# Editing a minibinder against a bacterial DUF488 domain-containing protein

Target sequence: MRKIVTIGVYGFDAESFLQRLRAAKVGLLLDIRRRRGVRGAEYAWANSLRLQAALEQAGIGYEHHLELAPTVEMLHLQHAEDDRSGVGKRSRRVLDGEYVRRYTGEILDRTDLTPVVSGSGVTALLCVERDPEACHRSLIAQRLAERHYLRIEHLLPD

Starting binder, 84 residues: MSRRERLEELAYEAFLETRERLRREGIYRGQFQIGPDIKLEMEAEPGSDRVYVHWRKGGKEKEVVLDARNIREDIRKLMEEILQ

Folding the sequences together gives this model.
Amino acid sequence: MRKIVTIGVYGFDAESFLQRLRAAKVGLLLDIRRRRGVRGAEYAWANSLRLQAALEQAGIGYEHHLELAPTVEMLHLQHAEDDRSGVGKRSRRVLDGEYVRRYTGEILDRTDLTPVVSGSGVTALLCVERDPEACHRSLIAQRLAERHYLRIEHLLPD
Amino acid sequence: MSRRERLEELAYEAFLETRERLRREGIYRGQFQIGPDIKLEMEAEPGSDRVYVHWRKGGKEKEVVLDARNIREDIRKLMEEILQ
Repeated sequence: MRKIVTIGVYGFDAESFLQRLRAAKVGLLLDIRRRRGVRGAEYAWANSLRLQAALEQAGIGYEHHLELAPTVEMLHLQHAEDDRSGVGKRSRRVLDGEYVRRYTGEILDRTDLTPVVSGSGVTALLCVERDPEACHRSLIAQRLAERHYLRIEHLLPD
Repeated sequence: MSRRERLEELAYEAFLETRERLRREGIYRGQFQIGPDIKLEMEAEPGSDRVYVHWRKGGKEKEVVLDARNIREDIRKLMEEILQ
């Protein structure tokens, strides 16, 4: 049985992040960020090279799946909605409706998700936001639950 | 297998994962998603056959208790209520 989890960056530190992946027995992490860096010294552990080194030491595989990342244009749409709503990436709770429509039609409908659901063990989908609903990982999770009949666990910081 | 039966199976799997994670970790609260819009938050008590579930679907939400000793019927009732 294939197990899929999701995880973000905000709210974790390096130790708690790896602990959460270990507790869920994650064997493979799929990085679905367009840009693999997070601003702030407290999140430097999530920058691509540092994250890959930490995962390797933990025995967790890593793959960057840019085909599942939002486009720059989609990111601009969401940033504009954030600005209008007076929220930042760290406090967002819901994705903009146009962003959802564009991501679904341009990415999800055109991408073969078989690589995400095939294989054995537990696979994690990584993006940045604390709340899955603020991130495209929730849109992937919805598609997986709907079309591949999978149970998704959202790993959250304490 | 029907869509309802599939969802029942996924909820049952979440219940089993919650109990296994509690047994292994001592404390566990699971955040699961099944189907496109069904969210289940599950928490087990140490030393208990019960798992507490807070479910949400669309604008509806409730808290219920699943008992390991009656789990198949409890899952069926849970899914019947969620899909109502």

The site on this DUF488 domain-containing protein centres on the strand from R151 to H154. Beside it lie the target's loop residues Y149, L150 and L156, its N-terminal M1 and K3, and helices carrying A23, E133 and E146. The binder pairs its first strand with the target strand through backbone hydrogen bonds and lays its first helix across the surface from target Y149 to A23.

All structures and binding outcomes here are computed predictions, not measurements. Each variant is built on the best design so far, the working design, and compared with it.

## E17R and E25I

Both edits fall in the binder's first helix. E17 forms a salt bridge with target K3, close to the like charge of target E153, while E25 only grazes target Q19 and A23. With E17R and E25I, predicted binding comes out far weaker than for the working design.

The variant cannot be placed reliably on the target. Arginine would turn the attraction to K3 into repulsion, a plausible cause, though E25I may contribute.

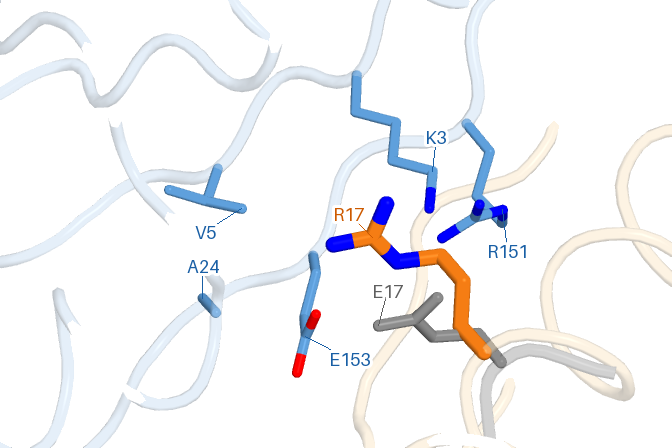
E17R laid onto the earlier design's pose near target K3, R151 and E153, with the old side chain gray, the new one orange and target residues blue. In every panel, a dashed line is a polar contact in that particular model; some don't hold up in repeat predictions, and the text doesn't count them.

## R6E and Q33Y

Binder R6, early in the helix, rests against target Y149. Q33, in the first strand, pairs with the backbone of target I152 and hydrogen-bonds to H154. Predicted affinity after these edits stands far below that of the working design.

No dependable bound arrangement emerges. Tyrosine may be too bulky beside the paired strands, but its effect cannot be separated from the charge reversal at position 6.

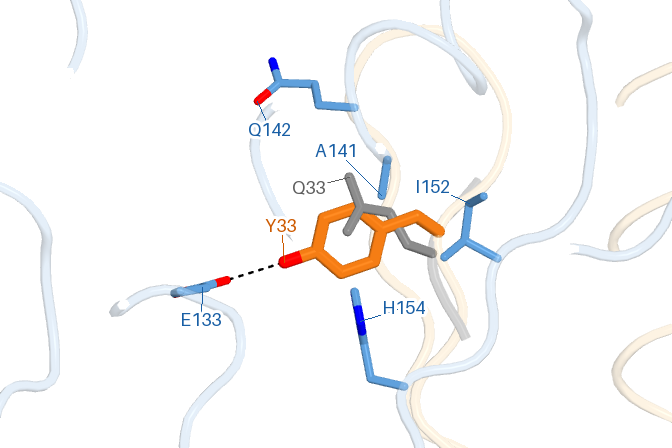
Q33Y among target A141, Q142, I152 and H154.

## L10P and E17R

In the binder's helix, L10 lies against target Y149, L150 and R151, and E17 pairs with target K3. Were the binder to take on L10P and E17R, the expected result would be a large loss of binding.

The binder again has no well-defined position. Either edit could explain it: proline lacks the amide hydrogen a helix needs, and arginine brings positive charge toward K3.

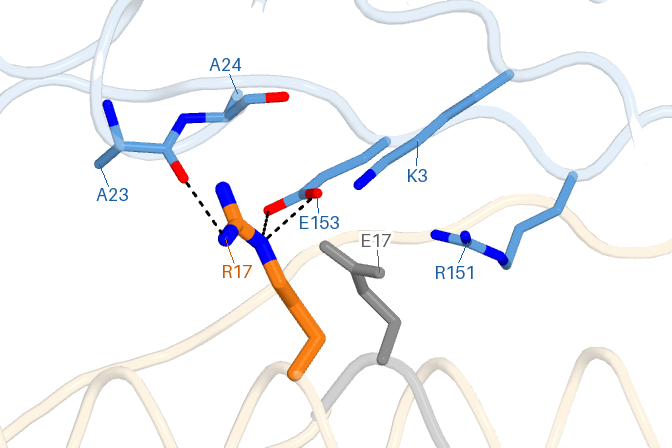
E17R with target K3, A23, R151 and E153.

## L10Y and R24H

Binder L10 covers target Y149 to R151. Farther along the helix, R24 hydrogen-bonds to the backbone of target A23, near the positive K25. For L10Y with R24H, modelled binding deteriorates sharply.

There is no trustworthy complex to inspect. An aromatic ring may crowd the target loop, and histidine may be too short to reach the A23 backbone.

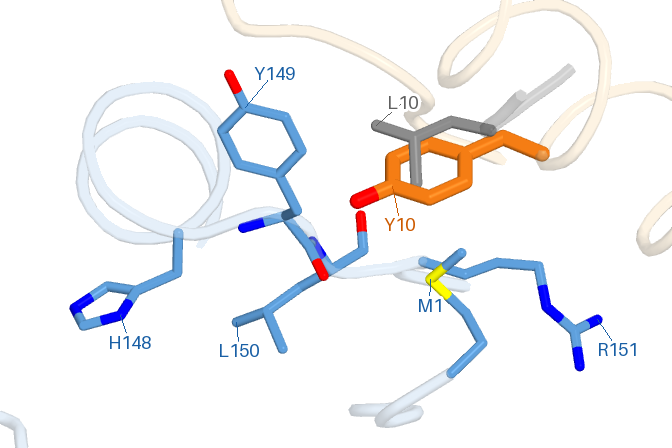
L10Y beside target M1, Y149, L150 and R151.

## Q31H and F32R

On the binder's first strand, Q31 pairs with the backbone of target H154 and leans on H154 and L156, while F32 lies over target R151 and E153. With Q31H and F32R, computed binding comes out far weaker.

The docking becomes uncertain. Exchanging a phenyl ring for a positive charge beside R151 looks costly, although the histidine may share the blame.

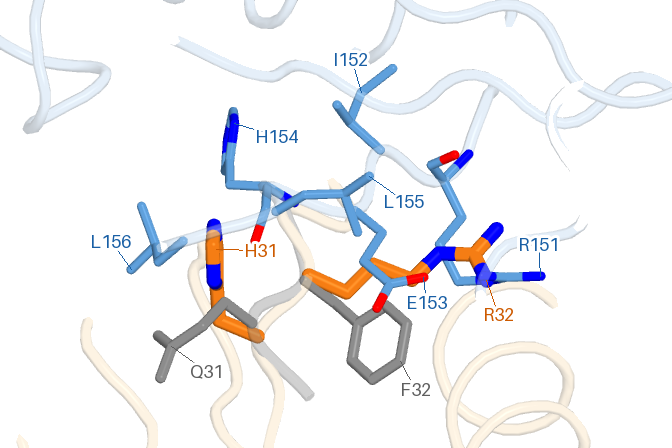
Q31H and F32R laid onto the earlier design's pose along target R151 to L156.

## L10Q

Binder L10 offers target Y149, L150 and R151 a purely nonpolar side chain. Predicted affinity after L10Q stands above that of the working design, and the edit is carried forward.

Q10 still touches Y149, reaches target M1 and hydrogen-bonds to the L150 backbone. Elsewhere, binder M1 settles against Y149, binder F32 and I34 leave R151, and binder Q33 loses its hydrogen bond to target H154. The likely gain is that glutamine, slender and polar at the tip, satisfies a backbone group that leucine could only cover.

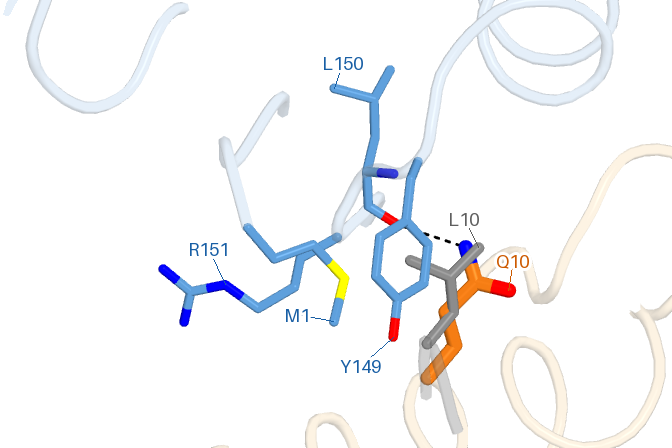
L10Q with target M1, Y149, L150 and R151.

## E9G and E17L

Binder E9, in the helix, has only glancing contact with target M1 and Y149, whereas E17 holds the salt bridge to target K3. Were the binder to take on E9G and E17L, the predicted result would be a loss of binding.

L17 rests on target R151, the bridge is gone, and binder Q10 loses touch with target M1. Nonpolar contact probably fails to replace the charge pair, and glycine may also loosen the helix.

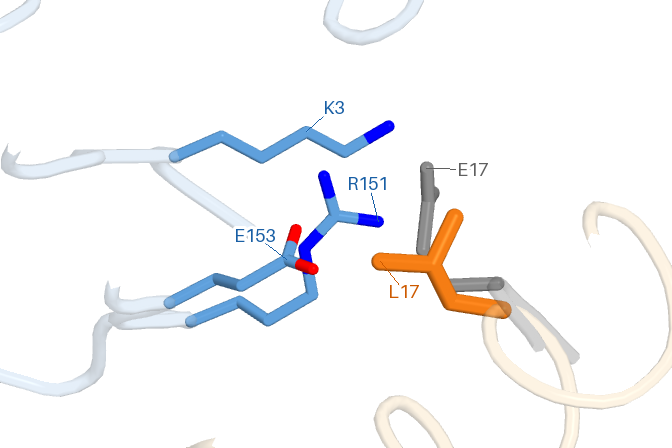
E17L near target K3, R151 and E153.

## R6F and F32Y

Binder R6 lies against target Y149, and binder F32 against target E153. For R6F with F32Y, predicted binding deteriorates greatly.

Both new rings keep those partners, but binder Q10 slips off Y149 and binder P36 off target A145. The rings may shift how the binder sits, though such modest changes hardly explain so large a drop.

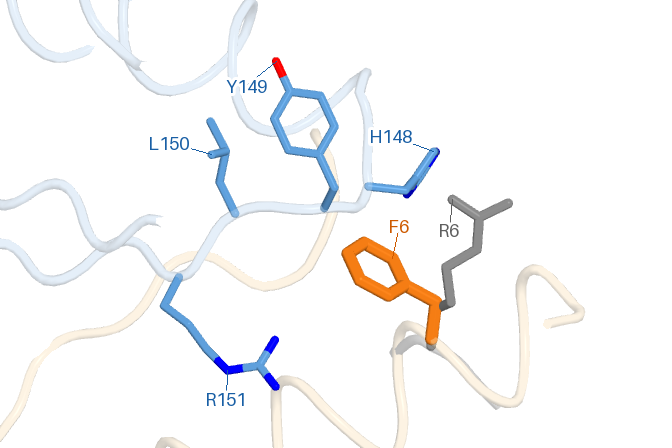
R6F beside target H148 to R151.

## P36R

P36, in the loop after the binder's first strand, nestles against target A145 and E146. With P36R, modelled binding comes out weaker than for the working design.

R36 gains a salt bridge to E146 but gives up A145, and binder M1 leaves target Y149. An exposed charge pair may be worth less here than proline's compact fit and its restraint on the loop.

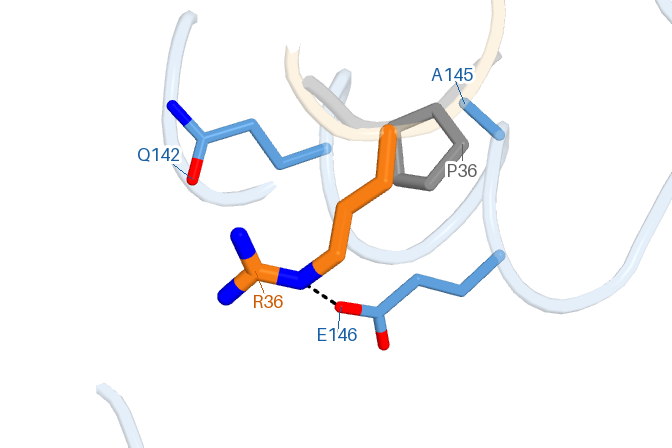
P36R facing target Q142, A145 and E146.

## E17P and P36E

Binder E17 bridges to target K3 from mid-helix, and binder P36 touches target A145 and E146. Computed affinity after E17P and P36E stands far below that of the working design.

No convincing complex forms. Proline would remove the bridge and probably distort the helix, while glutamate would face the like charge of E146. Either could be responsible.

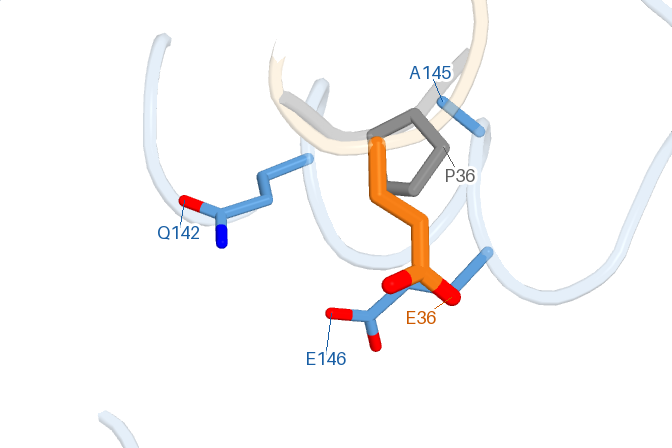
P36E laid onto the earlier design's pose near target Q142, A145 and E146.

## P36Q and R56H

Binder P36 sits on target A145 and E146, and R56, in the binder's third strand, forms a salt bridge with target E133. Were the binder to adopt P36Q and R56H, a large loss of binding would be expected.

Q36 hydrogen-bonds to E146 but misses A145, and H56 has no lasting contact with the target. The shorter, mostly neutral histidine gives up the E133 bridge, which plausibly compounds the loss of proline.

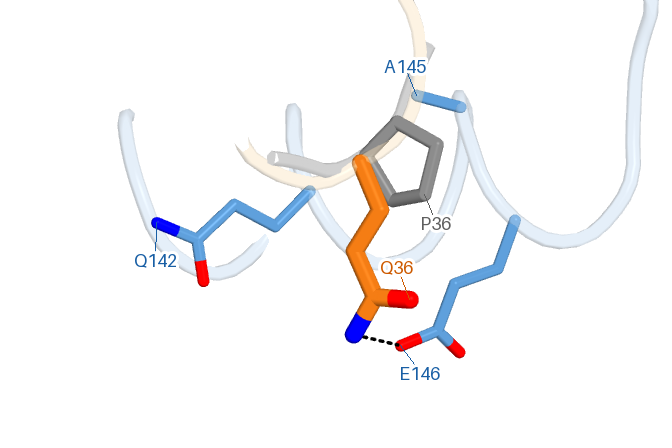
P36Q with target Q142, A145 and E146.

## M1N

The binder's N-terminal methionine leans on target Y149. For M1N, predicted binding deteriorates relative to the working design.

Asparagine finds no stable partner, and binder P36 loses target A145. This single edit suggests that methionine's long, nonpolar side chain does useful work against the tyrosine ring, even at the end of the chain.

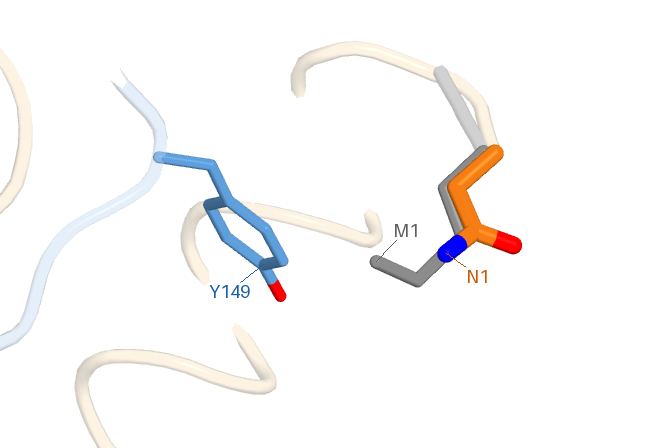
Binder edit M1N beside target Y149.

## R6K and Y28E

Binder R6 contacts target Y149, and Y28, in the loop after the binder's first helix, hydrogen-bonds to target E153. With R6K and Y28E, predicted binding comes out stronger, and both edits join the working design.

K6 stays on Y149, while E28 makes no persistent target contact. Binder E25 now meets target A23, binder I27 meets target R20, and binder Q33 regains its hydrogen bond to target H154, although binder R21 loses its bond to the A23 backbone. Removing the tyrosine may let the loop settle closer to the target helix, but neither edit is tested alone.

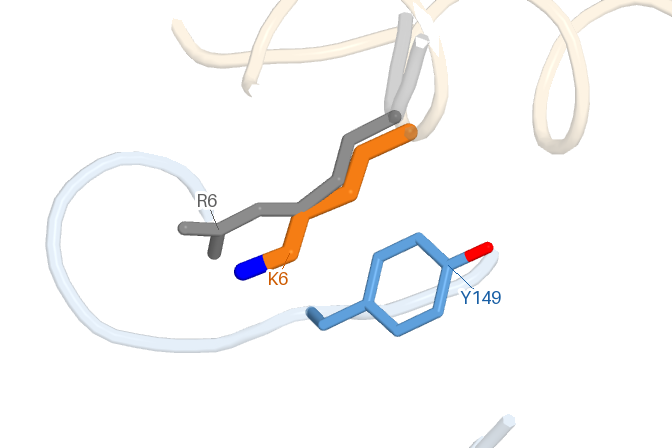
R6K beside target Y149.

## M1Q and E25S

Binder M1 touches target Y149, and binder E25 now rests on target A23. Modelled affinity after M1Q and E25S stands far below that of the working design.

Q1 only brushes Y149, and S25 scarcely reaches target Q19 and A23. Contact thins at both ends of the binder's helix, which probably accounts for the drop.

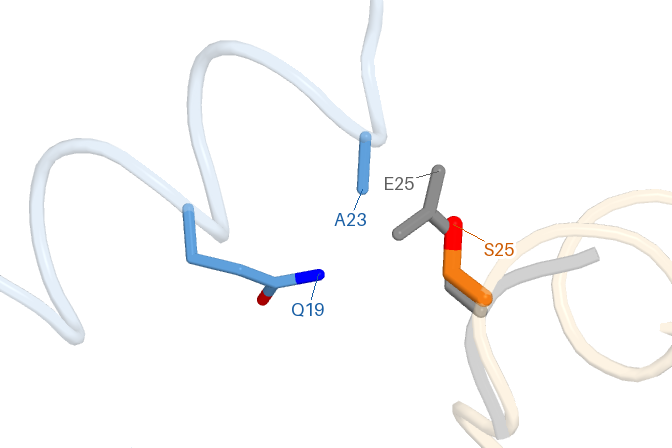
E25S near target Q19 and A23.

## Q31F and G58D

Binder Q31 pairs with the backbone of target H154 and touches H154 and L156. G58, in a binder loop, has no regular target partner. Were the binder to take on Q31F and G58D, the predicted result would be an improvement in binding, so both are kept.

F31 preserves the backbone bond and lies against L156, while D58 remains unengaged. A phenyl ring suits a leucine surface, making Q31F the likelier contributor, though an indirect effect of G58D cannot be excluded.

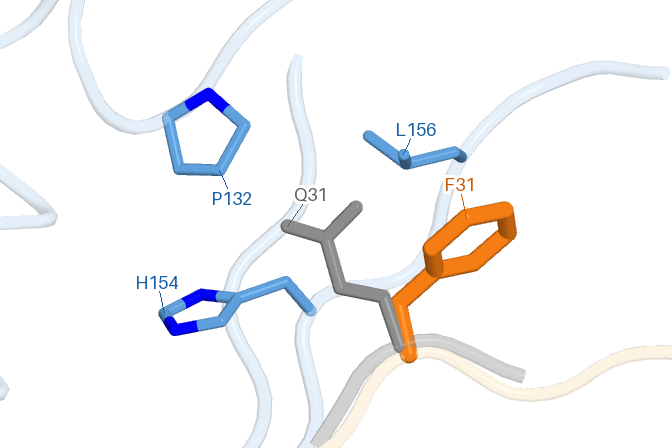
Q31F with target P132, H154 and L156.

## E28Y and F31Q

These edits restore two starting residues. Binder E28 has no consistent target contact, and binder F31 lies on target L156 while pairing with the H154 backbone. For E28Y with F31Q, computed binding deteriorates.

Y28 recovers its hydrogen bond to target E153, and Q31 touches both H154 and L156. However, binder E25 loses target A23, and binder Q33 loses its bond to H154. At least one of E28 and F31 therefore appears to help, and the restored hydrogen bond does not compensate.

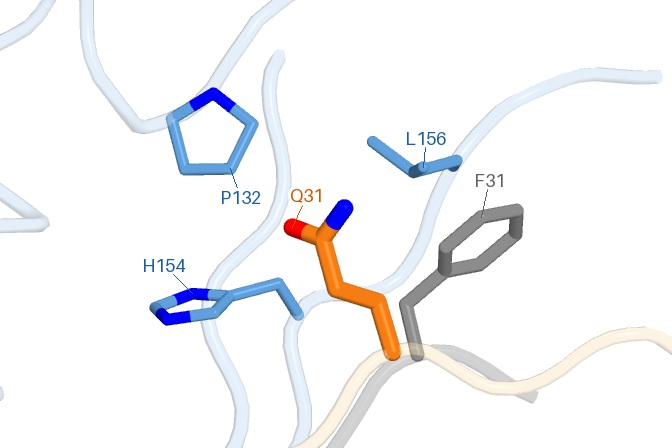
F31Q with target P132, H154 and L156.

## R21K and F31H

In the binder's helix, R21 forms a salt bridge with target E153, touches A23 and sits near the like charge of K3. Binder F31 covers target L156. With R21K and F31H, predicted binding comes out weaker than for the working design.

K21 keeps the bridge but loses A23. H31 keeps the backbone pairing and touches target H154 and L156, and binder Q33 picks up target A141. The cost may lie in losing arginine's broader surface, in putting a more polar ring on L156, or in both.

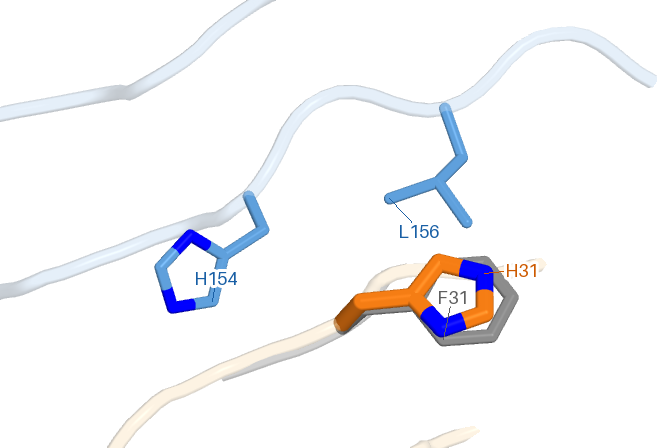
F31H beside target H154 and L156.

## The final design and what this target wants

The best design carries R6K, L10Q, Y28E, Q31F and G58D. It is predicted to bind far better than the starting binder, with a confidently modelled interface.

Final sequence: MSRREKLEEQAYEAFLETRERLRREGIERGFFQIGPDIKLEMEAEPGSDRVYVHWRKDGKEKEVVLDARNIREDIRKLMEEILQ

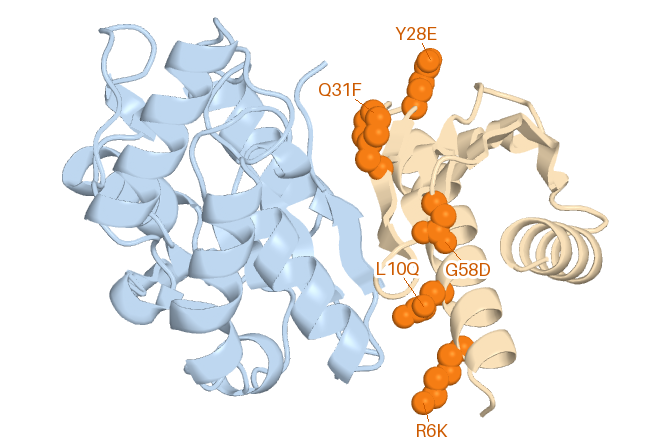
The whole final complex, with the target pale blue, the binder pale orange and side chains that differ from the start as orange spheres.

The predictions favor a binder whose positions 31 and 33 pair with the backbones of target H154 and I152. The preferred strand has phenylalanine at 31 against target L156, phenylalanine at 32 over target E153, and glutamine at 33. Around target Y149, they favor methionine at binder position 1, a flexible lysine at 6, and glutamine at 10 to bond with the target's L150 backbone. L10Q is the only gain traced to a single edit.

Complementary charges surround this core in the favored design: binder E13 with target R151, E17 with target K3, R21 with target E153, E25 with target R22, and K39 and R56 with target E133. Binder R24 and I27 add contacts on the target helix at A23 and R20, and binder P36 fits against target A145 and E146. Position 28 appears not to need a contact of its own.

The predictions argue against replacing binder P36 or putting a polar amide at position 1. With less certainty, because the edits come in pairs, they also disfavor proline or glycine in the first helix, aromatic rings at 6, 10 or 33, and giving up the bridges to target K3 and E133. A new hydrogen bond or salt bridge is no guarantee of better predicted binding when nearby packing is lost.